The target was a bacterial thioredoxin-like fold domain-containing protein.

Target sequence: MLRVTVIKSPSKCNTCSETELLVNEIAQNYKELVEFKVLTNGTPEAQEFGLVTTPVVALGNKIYSMGKPVIKEKVEAWIKKELAAGSS

Starting minibinder: SEEEAEEIEEELKEKLKELAKKAGIKNEKQLVQTADILMDHLDELVQAGQKEKALQFLADFIADNKKNNPKAMTKDIAEAFTEYGKLFIKALS

Here is the predicted structure of the unmutated complex.
């Protein structure tokens, strides 16, 4: 199962909230194949991703985006790419 | 030029590997991955004509990590990101 992670700022961050909602909605379309998780920056689990700027979108151990808004089409493409790589 | 920017990015990645070994940081692959993503974002902003936003994003990246992951964002690593990030933006401009 592919883990899709969003890392959010511990303080108020509209872009983080928008990113969480967008990625969660897309992940629900793949709910049998994708596990969605939200982390707070500064926690030990979030620090395992190394140096980042929120919002972070990560698939498995790989960071795909940080510090900027994402668009639906890119997030779907990343998920499909990782699912295809895992199925071979 | 893009060729010059690619050379600067590779120099940054090599420098980060050196600094990680010196500091005993085990996850040098994650550091290189972060550099790759950061430089891609800087490139996108500069190509969109937003050089000032690229510089701000670089500054925010460093400041956020000094706050949220200070053991990983050492002084030497912050200086490397600053120096090479600014050179990268200039090369693309």
């Amino acid at each position: 199962m592919l883990r899709v992670t969003v890392i959010k700022s511990p303080s108020k961050c509209n872009t983080c909230s928008e990113t969480e909602l967008l990625v969660n909605e897309i992940a629900q379309n793949y709910k049998e194949l994708v596990e969605f998780k939200v982390l707070t920056n500064g926690t030990p689990e979030a620090q395992e991703f190394g140096l980042v700027t929120t919002p972070v979108v990560a698939l498995g151990n790989k960071i795909y985006s940080m510090g900027k808004p994402v668009i639906k089409e890119k997030v779907e493409a990343w998920i499909k790419k990782e699912l295809a790589a895992g199925s071979s | 030029s893009e060729e010059e920017a690619e050379e600067i990015e590779e120099e940054l990645k090599e420098k980060l590997k050196e600094l990680a070994k010196k500091a005993g940081i085990k996850n040098e692959k994650q550091l290189v991955q972060t550099a790759d993503i950061l430089m891609d974002h800087l490139d996108e902003l500069v190509q969109a004509g937003q050089k000032e936003k690229a510089l701000q994003f670089l500054a925010d990246f460093i400041a956020d990590n000094k706050k949220n992951n200070p053991k990983a964002m050492t002084k030497d690593i912050a200086e490397a990101f600053t120096e090479y990030g600014k050179l990268f933006i200039k090369a693309l401009s």

All structures and effects on binding described here were computed from models of the interface, and none was measured.

## Mutant 1

L38D and E44Y in helix 2, with N68M in helix 3, were predicted to be severely damaging relative to the starting design. Binder Leu38 had grazed target Met66, Glu44 had formed a salt bridge with target Lys68, and Asn68 had rested against target Asn41 and Gly42. The mutant could not be placed reliably, so removing the charge pair and putting a carboxylate near methionine were only plausible causes.

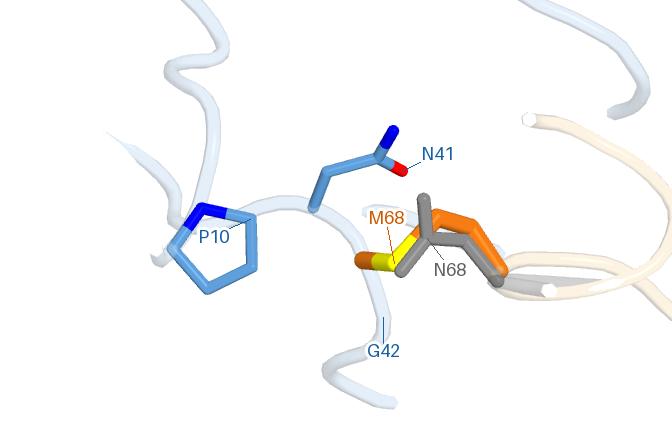
N68M overlaid on the earlier pose near target Pro10, Asn41 and Gly42, with the old side chain gray, the new one orange and target residues blue. Here and below, any dashes link polar atoms that lie close in one sampled model; some don't hold up in repeat predictions, and the text doesn't count them.

## Mutant 2

Q33W in helix 2 and I77W in helix 4 were predicted to be damaging. The tryptophans turned glancing contacts into packing against target Lys62 and Leu51, respectively. However, binder Asn68 and Asn69 lost their hydrogen bonds to target Gln47 and Gly50, which may have outweighed the added surface.

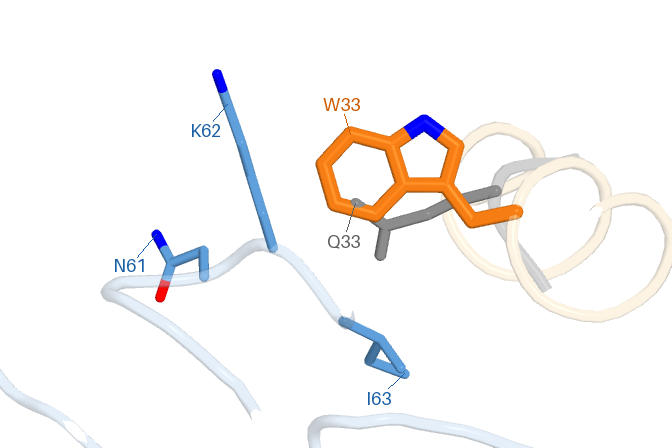
Q33W beside target Asn61, Lys62 and Ile63.

## Mutant 3

T34S in helix 2 and D60K in helix 3 were predicted to be advantageous, and this mutant became the current lead. Binder Ser34 kept threonine's packing and backbone hydrogen bond at target Leu51, though it no longer touched Met66. The longer Lys60 reached target Thr53, where aspartate had made no lasting contact, and binder Asn69 gained packing against target Leu51. Either edit could have supplied the benefit.

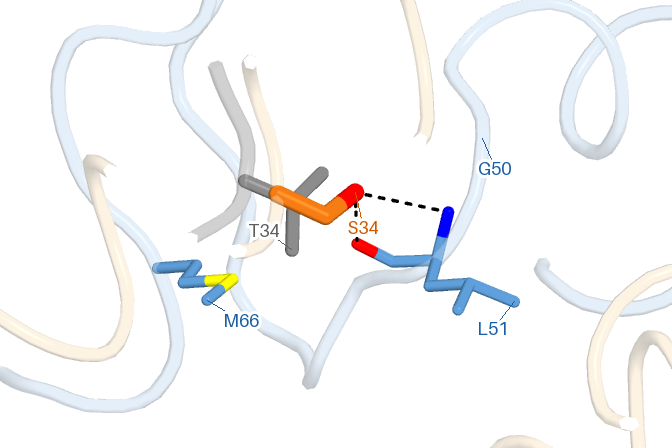
T34S with target Gly50, Leu51 and Met66.

## Mutant 4

M39F in helix 2 and M73A in the loop after helix 3 were predicted to be advantageous, and both were carried forward. Binder position 39 stayed off the interface, while Ala73 gave up most of methionine's contact with target Leu51. The gain may have been indirect: binder Lys60 switched from packing to hydrogen bonding with target Thr53, and binder Phe61 and Asp64 settled against that threonine.

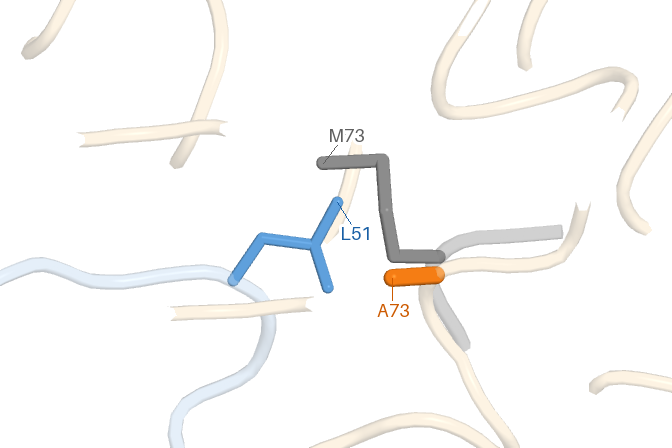
M73A near target Leu51.

## Mutant 5

N65L in helix 3 with the loop edit A73V was predicted to be highly damaging. Leucine could not replace the hydrogen bond from binder Asn65 to the backbone of target Val52. The pose shifted, and binder Ser34 lost its hold on target Leu51. Val73, like alanine, only brushed that leucine, making the missing amide the likelier, though unproven, cause.

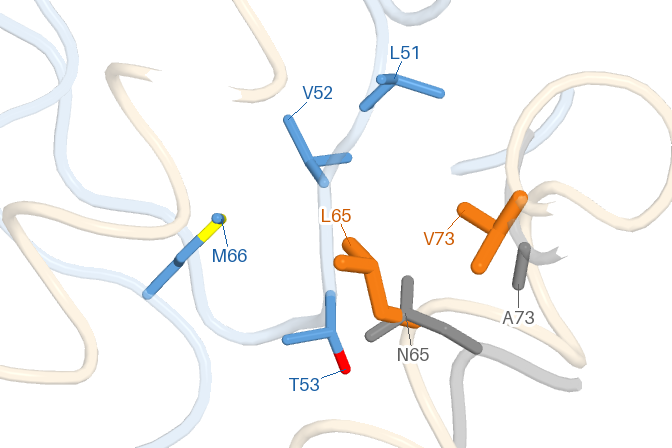
N65L and A73V near target Leu51, Val52, Thr53 and Met66, with the old binder overlaid on the new pose.

## Mutant 6

D43K in helix 2 and D76E in helix 4 were predicted to be tolerated, with essentially no change, and were not kept. Neither position engaged the target before or after, which probably explained why even a charge reversal mattered little. Binder Asp64 lost its packing against target Thr53 at no evident cost.

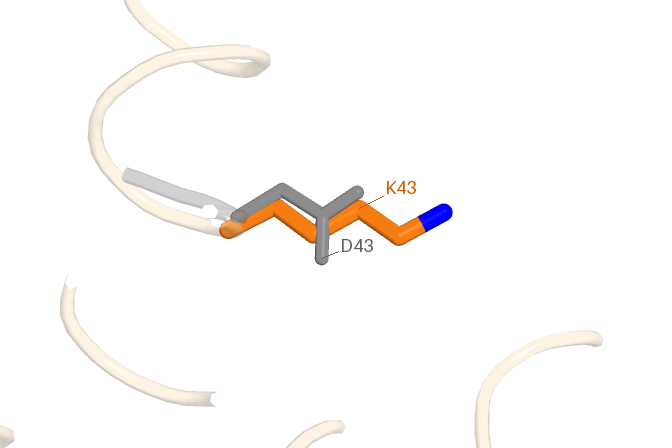
D43K, with no target residue close enough to draw.

## Mutant 7

Together, K60R and F61I in helix 3 and A73V in the loop were predicted to be severely damaging. Binder Lys60 had hydrogen bonded to target Thr53, and Phe61 had spanned target Leu51, Val52, Thr53 and Met66. A short, branched isoleucine might not cover that patch, but no dependable pose emerged to check this.

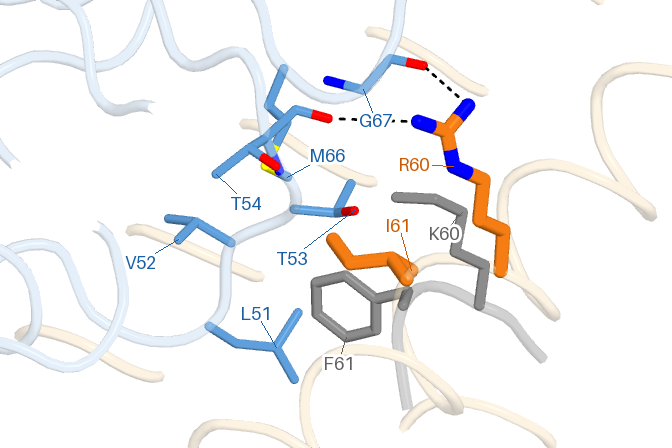
F61I and K60R with target Leu51, Val52, Thr53 and Met66.

## Mutant 8

Q30K and I37V in helix 2, plus A73E in the loop, were predicted to be strongly damaging. Binder Lys30 kept target Phe49 and added Glu48 and the Asn61 backbone, while Val37 retained target Ile63 and Met66. Glu73 made no stable contact, and binder Asn69 let go of target Gln47 and Gly50. A disturbed loop may have cost more than the new contacts returned.

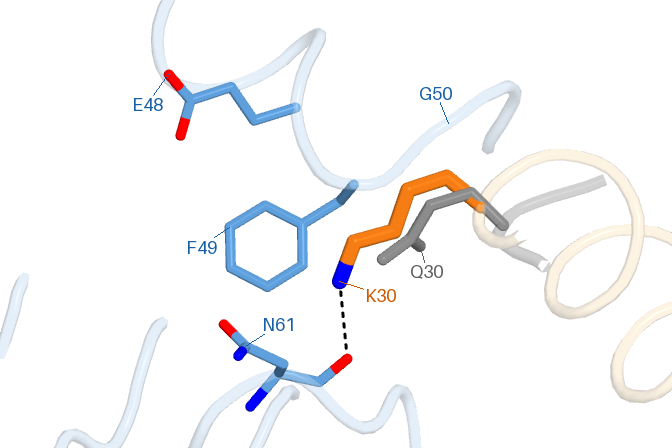
Q30K among target Glu48, Phe49, Gly50 and Asn61.

## Mutant 9

I37Q in helix 2, with F61Y and N68L in helix 3, was predicted to be very damaging. Binder Tyr61 preserved the ring's contacts and added a hydrogen bond to the target Leu51 backbone. However, the polar Gln37 lost target Met66, and Leu68 traded target Gly42 and Gln47 for Pro10. Binder Gln30 also left target Phe49, so the cost could not be traced to one edit.

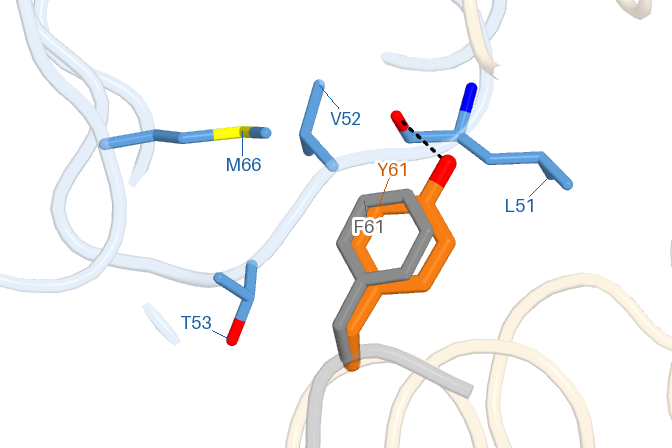
F61Y against target Leu51, Val52, Thr53 and Met66.

## Mutant 10

The pairing of I37L in helix 2 and N69I in the loop was predicted to be severely damaging. Binder Leu37 still met target Ile63 and Met66. Ile69 kept target Leu51 but lost Gln47 and, lacking an amide, the hydrogen bond to the Gly50 backbone. This loss probably contributed, as may the broken hydrogen bond between binder Lys60 and target Thr53.

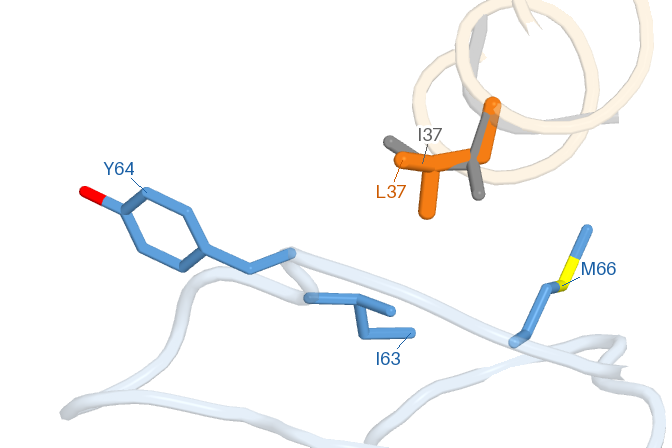
I37L beside target Ile63, Tyr64 and Met66.

## Mutant 11

F61M and N65Y in helix 3, with N69S in the loop, were predicted to be highly damaging. Binder Met61 no longer reached target Val52, Tyr65 lost the hydrogen bond to that residue's backbone, and the short Ser69 merely skimmed target Gln47. New hydrogen bonds from binder Lys60 and Asp64 to the target Thr54 backbone apparently did not compensate.

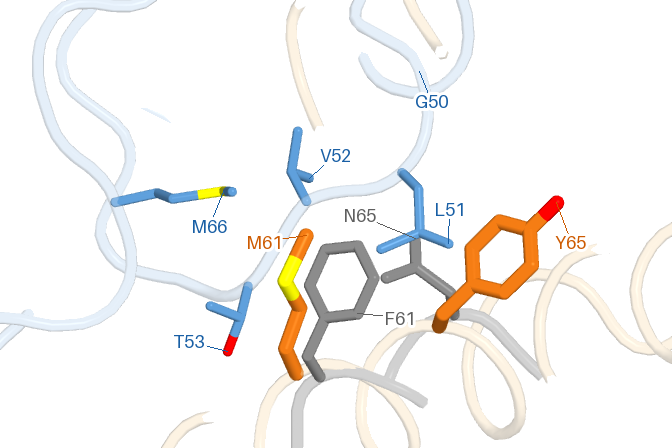
F61M and N65Y with target Gly50 through Thr53 and Met66.

## Mutant 12

L31H in helix 2 and K60G in helix 3 were predicted to be strongly damaging. Binder His31 still lay against target Leu51, but offered a polar ring to a hydrophobic side chain. Gly60 removed the hydrogen bond to target Thr53 and may have loosened its own helix. Either change could have been responsible.

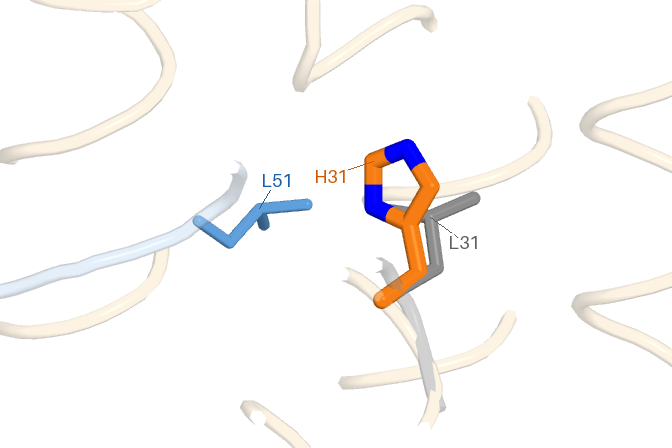
L31H next to target Leu51.

## Mutant 13

E28V and I37P in helix 2, with G85A in helix 4, were predicted to be advantageous and entered the current lead. Binder Pro37 kept isoleucine's contacts with target Ile63 and Met66, while positions 28 and 85 remained off the interface. Binder Gln30 gained a hydrogen bond to the target Asn61 backbone as binder Gln33 released target Ile63. These contacts did not clearly explain the gain. Proline can bend a helix and alanine favors one more than glycine does, so the binder's own shape or stability may have mattered.

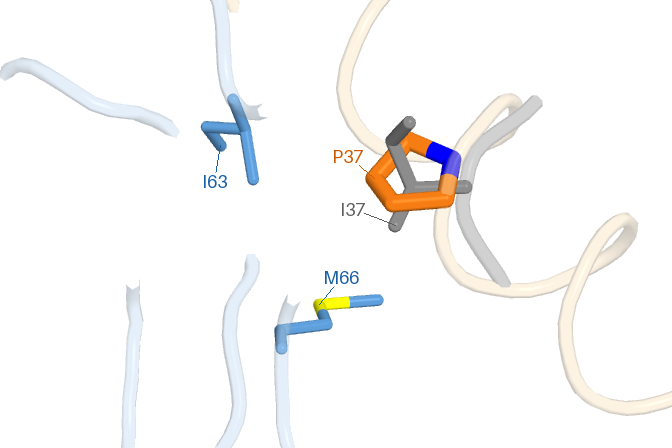
I37P beside target Ile63 and Met66.

## Mutant 14

Q30W in helix 2 combined with N65W in helix 3 was predicted to be severely damaging. Binder Trp30 exchanged target Phe49 and Asn61 for Gln47, Glu48, Gly50 and Leu51. Trp65 lost the hydrogen bond to the target Val52 backbone, and binder Asn69 lost those to target Gln47 and Gly50. The bulky rings may have crowded out this polar network.

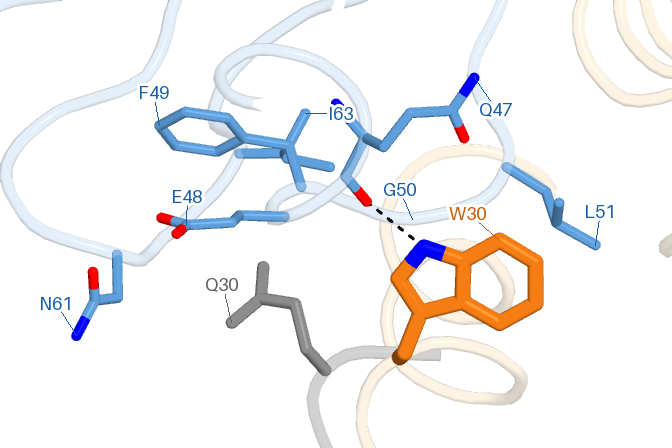
Q30W with target Gln47 through Leu51, Asn61 and Ile63.

## Mutant 15

F61Y in helix 3 and A72I in the loop were predicted to be damaging. Binder Tyr61 again hydrogen bonded to the target Leu51 backbone, and the larger Ile72 pressed against target Gln47 and Leu51. Yet binder Gln30 lost target Phe49 and Asn61, and binder Asn68 lost target Gln47, suggesting that local gains came at the expense of the wider fit.

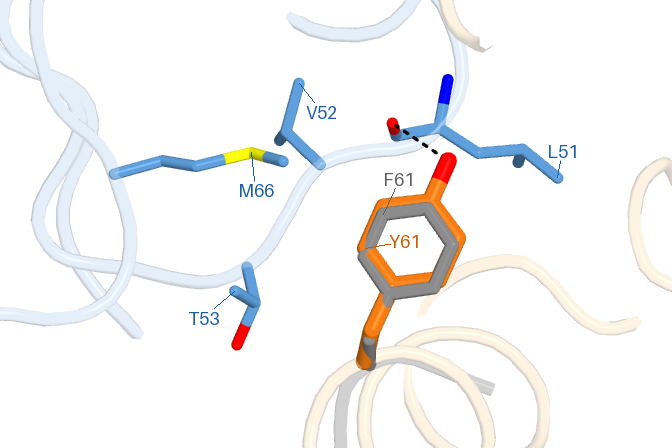
F61Y near target Leu51, Val52, Thr53 and Met66.

## Mutant 16

The helix 2 edits Q30T and E44Q were predicted to be highly damaging. The binder's shorter Thr30 kept target Phe49 but missed the Asn61 backbone, and neutral Gln44 reduced the salt bridge with target Lys68 to a hydrogen bond. Binder Asn68 and Asn69 also lost contacts with target Gln47. Any of these losses could have contributed.

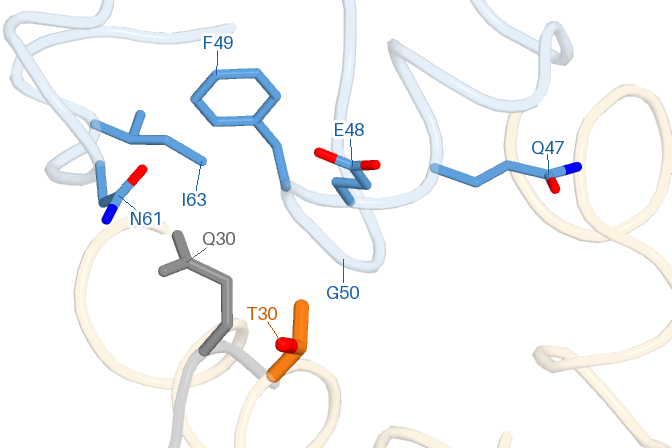
Q30T with target Gln47 through Gly50, Asn61 and Ile63.

## Mutant 17

F61L in helix 3 and A73E in the loop were predicted to be severely damaging. No trustworthy pose was obtained. Leucine may have underfilled the space that binder Phe61 occupied against target Leu51, Val52, Thr53 and Met66, while glutamate brought charge to a position bordering that hydrophobic patch.

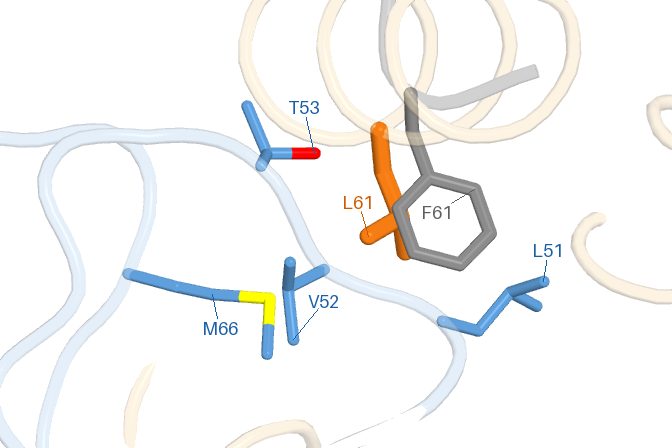
F61L with target Leu51, Val52, Thr53 and Met66.

## Mutant 18

Q30L and H41W, both in helix 2, were predicted to be strongly damaging. Binder Leu30 lost the hydrogen bond to the target Asn61 backbone and most of its contact with Phe49. Trp41 lay against target Lys68 as histidine had, so the visible losses pointed toward position 30 without clearing the tryptophan.

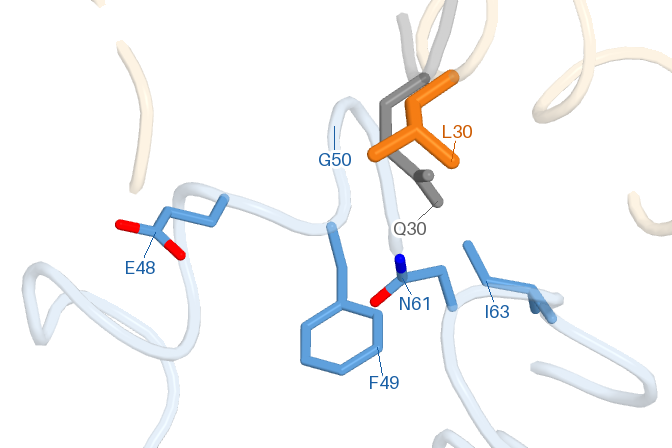
Q30L near target Glu48, Phe49 and Asn61.

## Mutant 19

N65Y and N68H in helix 3, with N69T in the loop, were predicted to be damaging. Binder His68 kept asparagine's contacts and added target Pro10. Tyr65 and Thr69, however, gave up the hydrogen bonds to the target backbone at Val52, Gln47 and Gly50. New packing of binder Leu38 against target Leu51 and Met66 may have softened the loss.

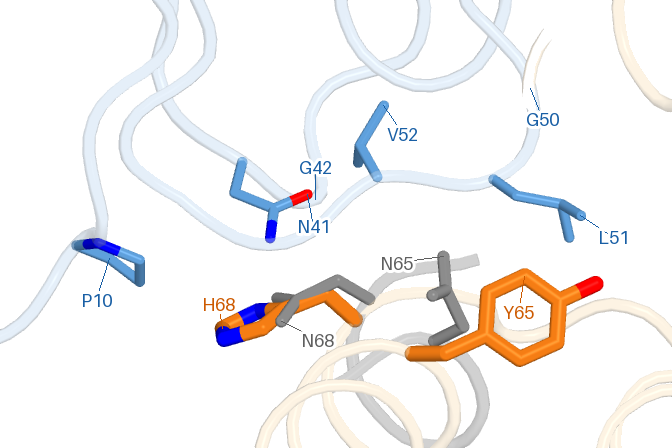
N68H and N65Y with target Pro10, Asn41, Gly42, Leu51 and Val52.

## The final design

The best design was mutant 13, carrying T34S, D60K, M39F, M73A, E28V, I37P and G85A. Together these edits were predicted to be highly advantageous over the start, and the interface was modelled with confidence.

Final sequence: SEEEAEEIEEELKEKLKELAKKAGIKNVKQLVQSADPLFDHLDELVQAGQKEKALQFLAKFIADNKKNNPKAATKDIAEAFTEYAKLFIKALS

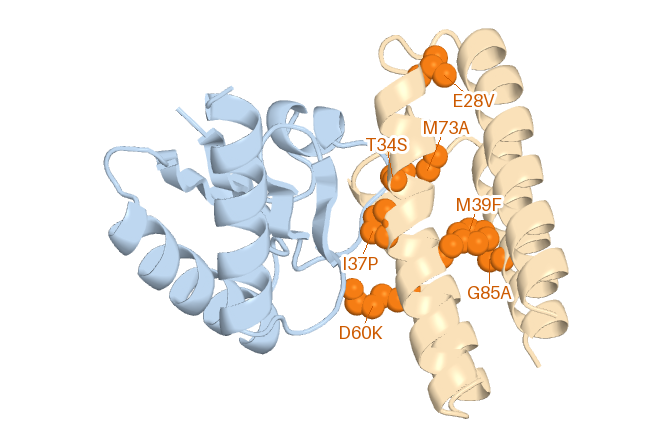
The whole final complex, with the target pale blue, the binder pale orange and side chains that differ from the start as orange spheres.

## What the predictions favored

The predictions favored a hydrophobic enclosure for target Leu51, built around binder Leu31, Phe61 and Phe81. Phe61 also reached target Val52, Thr53 and Met66, while binder Pro37 covered target Ile63 and Met66.

Around this core, they favored neutral polar side chains that hydrogen bond to the target backbone: binder Gln30 to target Asn61, Ser34 to target Leu51, Asn65 to target Val52, and Asn69 to target Gln47 and Gly50. At the edges, binder Lys60 and Asp64 engaged target Thr53, and binder His41 and the acidic Glu44 met target Lys68.

Because edits always came in groups, these preferences remained inferences. Still, every mutant that replaced binder Gln30, Phe61, Asn65 or Asn69 was predicted to bind worse, as was every one that removed Glu44's charge or put valine or glutamate at position 73. The predictions argued against trading backbone hydrogen bonds for hydrophobic bulk, and favored keeping those anchors with compact residues at binder positions 34, 37 and 73.